Changing a minibinder against a DUF736 domain-containing protein

The target was a DUF736 domain-containing protein from Pseudomonadota, possibly one domain of the full protein.

Target sequence: MAQIGQFTRTATGYSGQLRSFGLDEQLVIIPAEPSDAKNAPDYRVYLDSEDGPEVGPAWKDASEHAGEFLSLKLDGPIFPFPIRARLFQSGDDPSSWGLHWKRPRKREDQE

Starting design, a 79-residue, three-helix minibinder: MSREAREMVEELREAYEALQALLESLRRGEPPTNAARNYIGIVEFAVEFAEEHGEAREEVREVRELLRQIFREIERQAQ

Folding the sequences together gives this model.
């Protein structure tokens, strides 16, 4: 399990750095517009700033004993493959959040 | 076994050892730290990933059982 980024909680979202996969990129995580669509994201992730390219959705999530975290799916031309990641608070500091990832599985029937 | 499957197995075996130490500390009456809670979340992520890929089935089962014991101890301490 690898930490690929470090983020700071901001007033409305998160801002931080992704440093893995040959990348060294600033990311911002901004609240998404409210939506009734099934599985609508709670946040959208952008390169550099809200005006940059969107690179994926994120959702608020939680587990019974791990507390609240974000689930992220990152994809786009700069990524060598789709990245599934989770953002967890680091220790007792409510502003410090670590981004952790798992290598995606290749799909056998991608035709 | 693929390289990815070997990595999942090794990661879950490392998690198993760390969770055993956590369970022992909880049974001694030590409360879970925030670092331990974050680690539980990281381990749950690894387990879900291995299950989704159909890999490391024995390790997944063992880690999930240990997590159940940990959750019971955390809940018992909160009573």
């Amino acid at each position: 399990m690898a930490q690929i980024g470090q983020f700071t909680r901001t007033a409305t979202g998160y801002s931080g750095q992704l440093r893995s996969f040959g990348l060294d990129e600033q990311l911002v995580i901004i609240p998404a517009e409210p939506s009734d669509a099934k599985n609508a994201p709670d946040y959208r992730v952008y390169l550099d700033s809200e005006d940059g390219p969107e690179v994926g959705p994120a959702w608020k999530d939680a587990s019974e004993h791990a507390g609240e975290f974000l689930s992220l799916k990152l994809d786009g031309p700069i990524f060598p493959f789709p990245i599934r990641a989770r953002l967890f608070q680091s220790g007792d500091d409510p502003s410090s959040w670590g981004l952790h990832w798992k290598r995606p599985r290749k799909r056998e029937d991608q035709e | 076994m693929s390289r990815e499957a070997r990595e999942m197995v090794e990661e879950l075996r490392e998690a198993y050892e760390a969770l055993q130490a956590l369970l022992e500390s909880l049974r001694r009456g030590e409360p879970p730290t925030n670092a331990a809670r974050n680690y539980i979340g990281i381990v749950e992520f690894a387990v879900e990933f291995a299950e989704e890929h159909g890999e490391a089935r024995e390790e997944v089962r063992e880690v999930r059982e240990l997590l159940r014991q940990i959750f019971r101890e955390i809940e018992r301490q909160a009573q």

The site on the target combined strand residues (R84 to R86, F88, Q89, H100 to K102) with loop residues (M1, S63 to G67, G91, D92, R103 to R105). All structures and outcomes here were computed, and none was measured at the bench.

1. The first candidate made the changes E4D and E75D, shortening two acidic side chains of the starting design. Binder E4, in helix 1, had rested against target R103. Binder E75, in helix 3, had leaned on target H65, near the like charge of target E64. The predicted call was enhanced binding, and both changes were carried forward. D4 only grazed target R103, but binder E7 gained a salt bridge to it. D75 hydrogen-bonded to target H65 while remaining near E64. Either new polar contact could have helped.

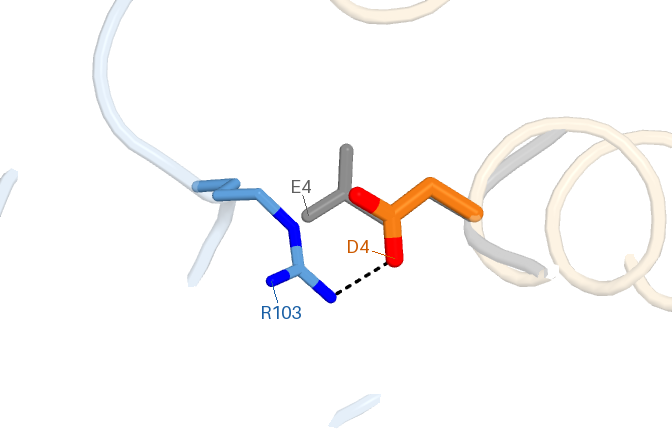
E4D beside target R103, with the old binder laid onto the new pose, the old side chain gray, the new one orange and the target residue blue. Here and below, any dashes link polar atoms that lie close in one sampled model; some don't hold up in repeat predictions, and the text doesn't count them.

2. F49E put an acid in place of a helix 2 ring that had lain against target K102. Carrying it, the modelled complex appeared far more stable than the best design so far, and the change was kept. E49 still touched target K102, formed a salt bridge with R103 and hydrogen-bonded to the backbones of M1 and R103. Binder E11 switched its salt bridge from target K102 to R103. Glutamate probably suited this basic patch because it offered a complementary charge and hydrogen-bond acceptors, which phenylalanine lacks.

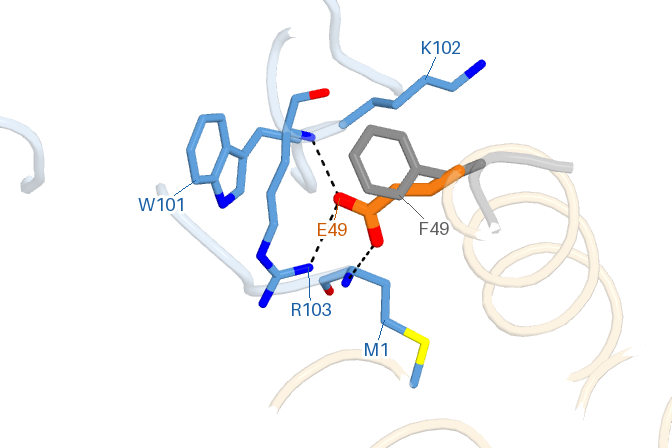
F49E with target M1, W101, K102 and R103.

3. E48K reversed the charge of a helix 2 residue that had formed salt bridges with target R86 and K102. Per the model, it probably impaired recognition of the target severely, and it was dropped. K48 found no lasting partner, and binder E44 moved its hydrogen bond from target S63 to H65. The likely cause was that attraction to the basic target residues had become repulsion.

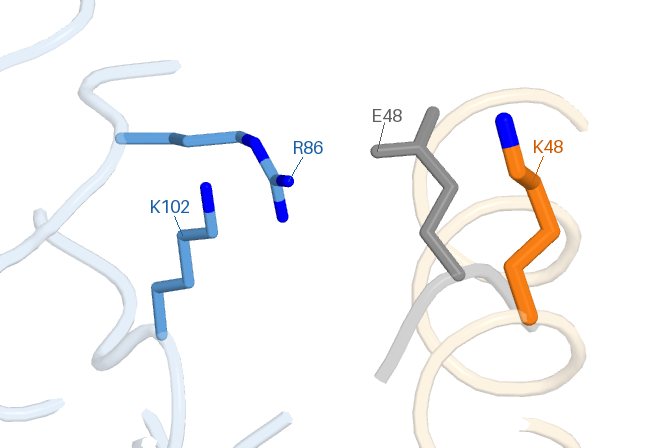
E48K with target R86 and K102.

4. N34Q and A46M enlarged two side chains in helix 2. Binder N34 had brushed target G91 and D92, and A46 had sat against target M1. In summary, the pair was predicted to be neutral, and it was not adopted. Q34 still made only glancing contact, and M46 stayed on target M1. The added bulk apparently found little more to hold.

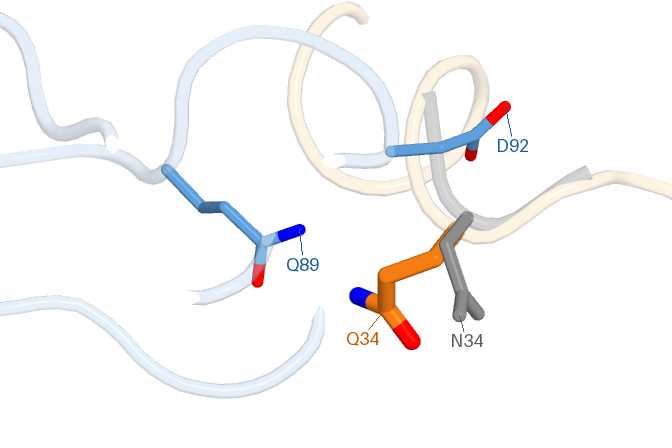
N34Q with target Q89 and D92.

5. D75E restored the original glutamate in helix 3, where the aspartate had hydrogen-bonded to target H65 near E64. The predicted call was essentially unchanged binding, so D75 stayed. E75 lay against target H65 without the hydrogen bond, and binder I74 lost its contact there. That bond therefore seemed to matter little, which pointed to E4D as the likelier source of the first candidate's gain.

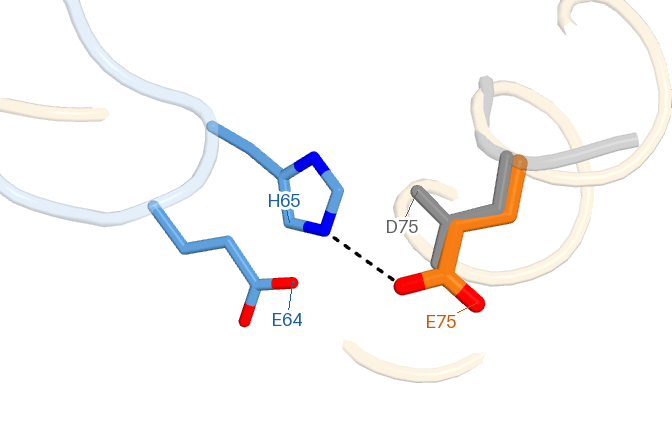
D75E with target E64 and H65.

6. This candidate combined A35G and H53W in helix 2 with G54P in the following loop. Binder A35 had touched target G91 and bonded through its backbone to D92. H53 had lain along target R103 and R105, hydrogen-bonding to the R103 backbone, while G54 had no regular partner. With these changes, the modelled complex appeared about as stable as the best design so far, which was retained. G35 kept the backbone bond, W53 contacted only target R105, and P54 stayed out of the interface. Binder E52 lost its salt bridge to target R84. The individual effects may have been small or may have cancelled.

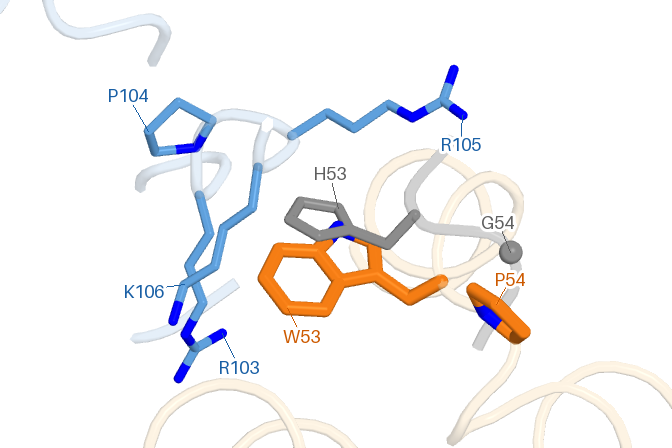
H53W and G54P with target R103, P104, R105 and K106.

7. E52D and H53W in helix 2 came with F71G in helix 3. Binder E52 had formed salt bridges with target R84 and K102, H53 had contacted target R103 and R105, and F71 had rested on target H65. Per the model, the set probably enhanced recognition of the target, and all three were carried forward. D52 kept the bridge to target K102. W53 spread across target R103, P104 and R105, with hydrogen bonds to both arginines. The backbone of G71 bonded to target H65, and binder R37 gained a bond to that histidine's backbone. The broad indole plausibly covered the loop well, but H53W had also appeared in the neutral sixth candidate and could not take the credit alone.

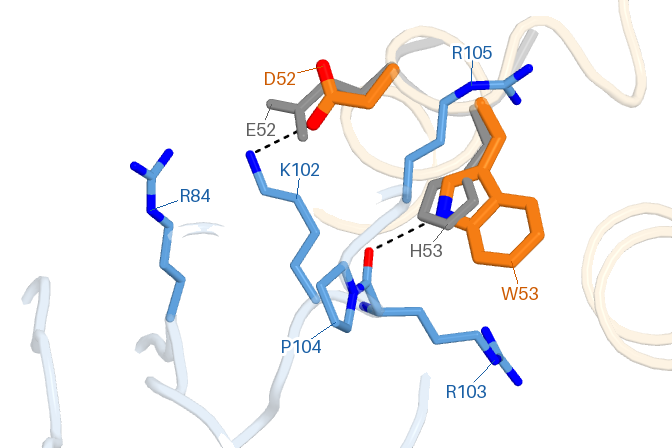
H53W and E52D with target R84 and K102 to R105.

8. I42M, E48L and E49R all fell in helix 2. Binder I42 had nestled against target M1, F88 and H100, while E48 and E49 had formed salt bridges with target R86 and R103, respectively. The computed result was a large setback, and the candidate was discarded. The binder could not be placed reliably, so there were no new contacts to read. Removing two acids and adding an arginine opposite a basic surface was a likely cause, though the part played by I42M remained unknown.

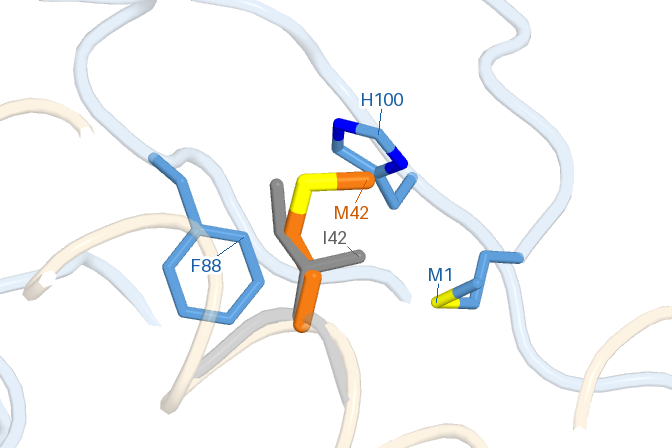
I42M, with the variant laid onto the earlier design's pose, beside target M1, F88 and H100.

9. T33I was paired with E49V. Binder T33, in a loop, had skimmed target D92. E49 had lain against target K102 and R103, holding the latter by a salt bridge and a hydrogen bond to its backbone. The predicted call was sharply reduced binding, and neither change was kept. I33 remained marginal, V49 touched only target K102, and binder A35 and N38 lost hydrogen bonds to target D92 and G91. Given the second candidate, losing the carboxylate at position 49 seemed the more likely explanation.

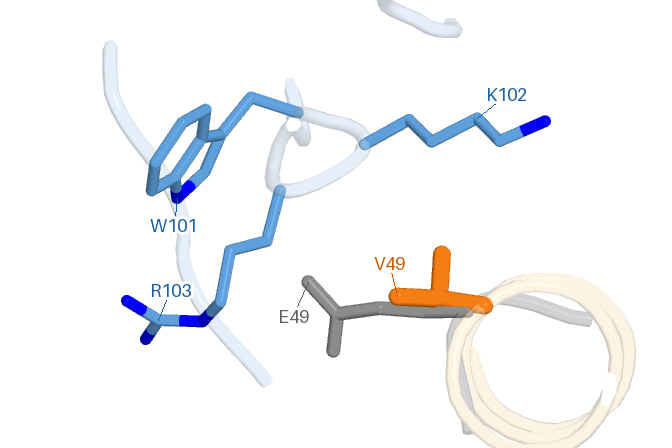
E49V with target W101, K102 and R103.

10. G41M added a long side chain to helix 2, where glycine had made only faint contact with target A66 and F88. Carrying it, the modelled complex appeared far less stable than the best design so far, and G41 stayed. No dependable arrangement of the two proteins emerged. The glycine probably let the helix lie close to the target, in a space too tight for methionine.

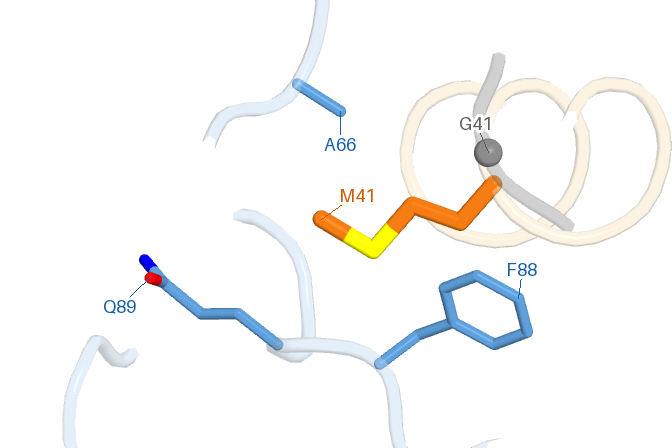
G41M with target A66, F88 and Q89.

11. This candidate made E11S, G41T and E49Q. Binder E11, in helix 1, had hydrogen-bonded to the backbone of target M1 and, like E49, formed a salt bridge with target R103. G41 had lain just within reach of target A66 and F88. Per the model, the set probably impaired recognition greatly, and it was rejected. S11 scarcely reached target M1, T41 pressed on target F69 and F88, and Q49 kept only the bond to the target R103 backbone. Lost charge pairing was a plausible cause, as was crowding at position 41.

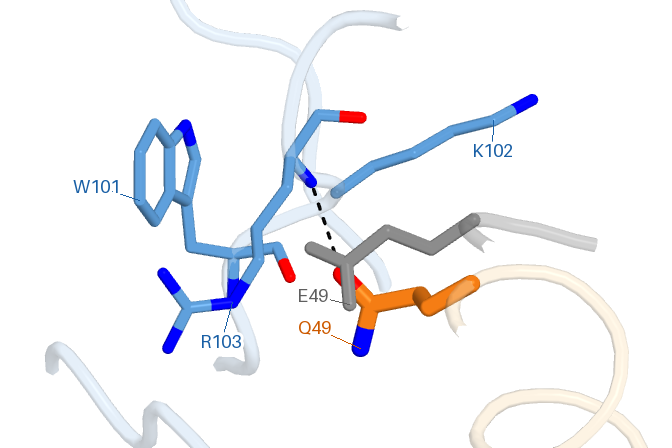
E49Q with target W101, K102 and R103.

12. E11A, E49V and D52L replaced three acids with nonpolar residues. Binder E11 and E49 had been paired with target R103, and D52 with target K102. The prediction amounted to a large setback, and the acids were retained. A11 hardly met target M1, while V49 and L52 both leaned on target K102. Binder E7 also lost its bridge to target R103. Nonpolar contact with the lysine apparently could not replace the salt bridges.

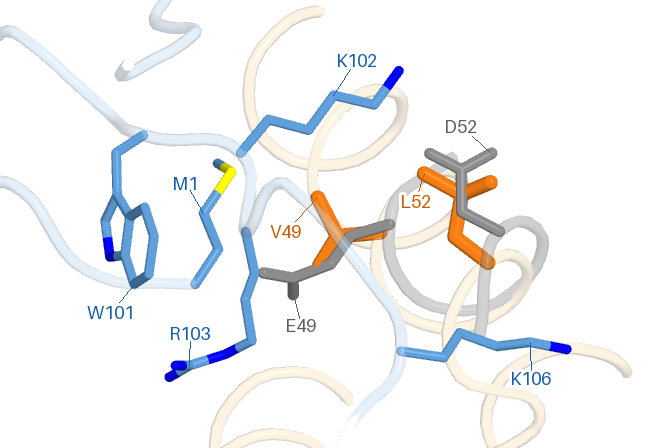
E49V and D52L with target M1, W101, K102, R103 and K106.

13. F45M and E48L altered the part of helix 2 facing the target's strands. Binder F45 had covered target A85, R86, H100, W101 and K102, and E48 had bridged to target R86. The predicted call was reduced binding, so the pair was set aside. M45 kept most of the ring's neighbours, trading target A85 for M1, whereas L48 only grazed target R86 and K102. The missing salt bridge, the loss of a flat, rigid ring, or both could have been responsible.

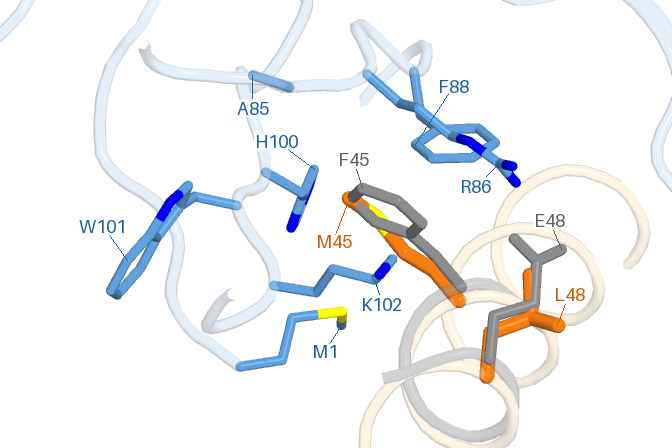
F45M and E48L with target M1, A85, R86, F88 and H100 to K102.

14. A46L, D52Y and W53Y were tried together in helix 2. Binder A46 had touched target M1, D52 had bridged to target K102, and W53 had spanned target R103 to R105. With them, the modelled complex appeared much less stable than the best design so far, and none was kept. L46 stayed on target M1, and Y52 met target R105 instead of K102. Y53 hydrogen-bonded to the target loop's backbone but rested only on R103. Binder E7 and E11 lost their bridges to that arginine. Weaker charge pairing and narrower coverage of the loop may both have contributed.

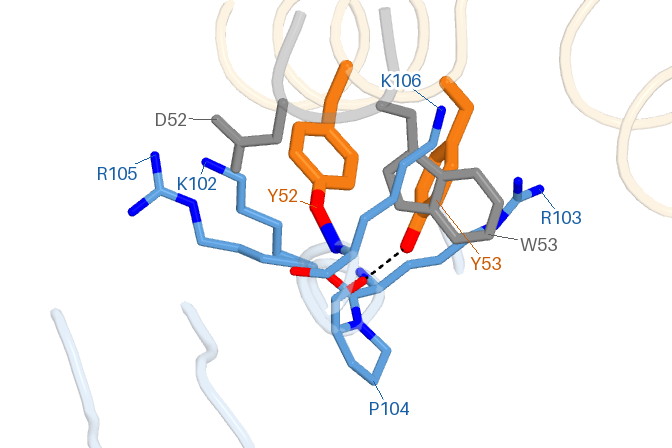
W53Y and D52Y with target K102 to K106.

15. N38M came with D52N. Binder N38, in helix 2, had hydrogen-bonded to the backbones of target Q89 and G91, and D52 had paired with target K102. Per the model, recognition probably suffered badly, and the candidate was dropped. M38 lay against target G67, F88 and Q89 without those bonds. N52 made only light contacts, and binder W53 lost much of its hold on the target loop. Methionine cannot donate hydrogen bonds as an amide does, and asparagine has no charge, so either change could have explained the result.

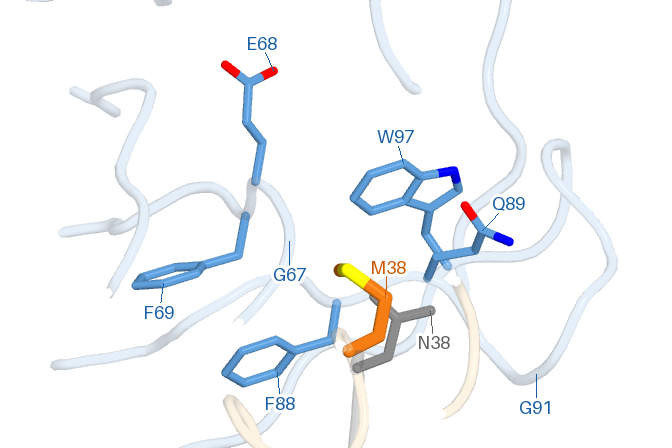
N38M with target G67 to F69, F88, Q89, G91 and W97.

16. R37E and E49Q changed two charges on helix 2. Binder R37 had hydrogen-bonded to the backbone of target H65 and touched A66, while E49 had held its salt bridge to target R103. In summary, this was a predicted setback, and it was not adopted. E37 kept only the contact with target A66. Q49 touched target M1, K102 and R103 and hydrogen-bonded to R103, but could not form a salt bridge. This fitted a preference for charge at position 49, although the lost R37 bond might also have mattered.

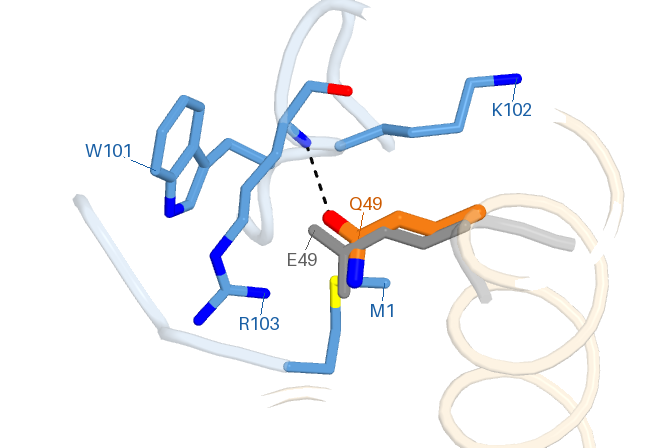
E49Q with target M1, W101, K102 and R103.

The best design overall was the seventh candidate, which carried E4D, F49E, E52D, H53W, F71G and E75D. It was predicted to bind far better than the starting design, and its interface was modelled with confidence.

Final sequence: MSRDAREMVEELREAYEALQALLESLRRGEPPTNAARNYIGIVEFAVEEAEDWGEAREEVREVRELLRQIGREIDRQAQ

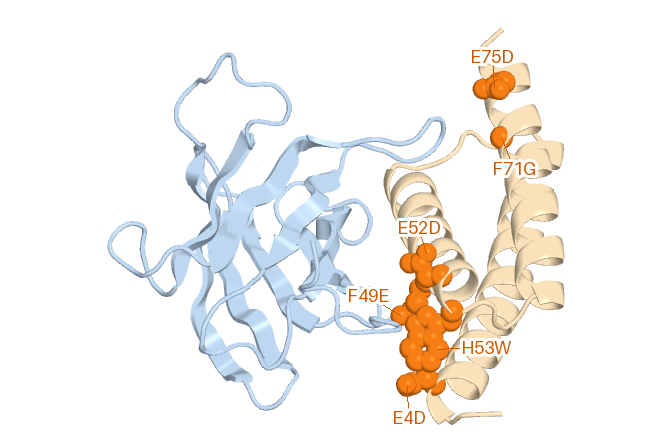
The whole final complex, with the target pale blue, the binder pale orange and the side chains that differ from the start as orange spheres.

For this target, the predictions favored a binder that laid helix 2 across the strands and met the basic residues with acids. The clearest cases were binder E49 facing target R103 and binder E48 facing target R86, each tested by a single change. In the final model, binder D4, E7 and E11 also paired with target R103, and binder D52 with target K102, though none of these was tested alone.

The favored design also had nonpolar I42 and aromatic F45 on the target's strands, the broad ring of W53 over target R103 to R105, and the amide of N38 bonded to the target backbone. Support for these came only from contacts and combined changes. Binder position 41 fared best as glycine, while positions 34, 46 and 75 tolerated glutamine, methionine and glutamate, respectively. The predictions argued against bulk at position 41, against positive charge opposite the basic patch, and against trading its salt bridges for neutral or nonpolar contacts.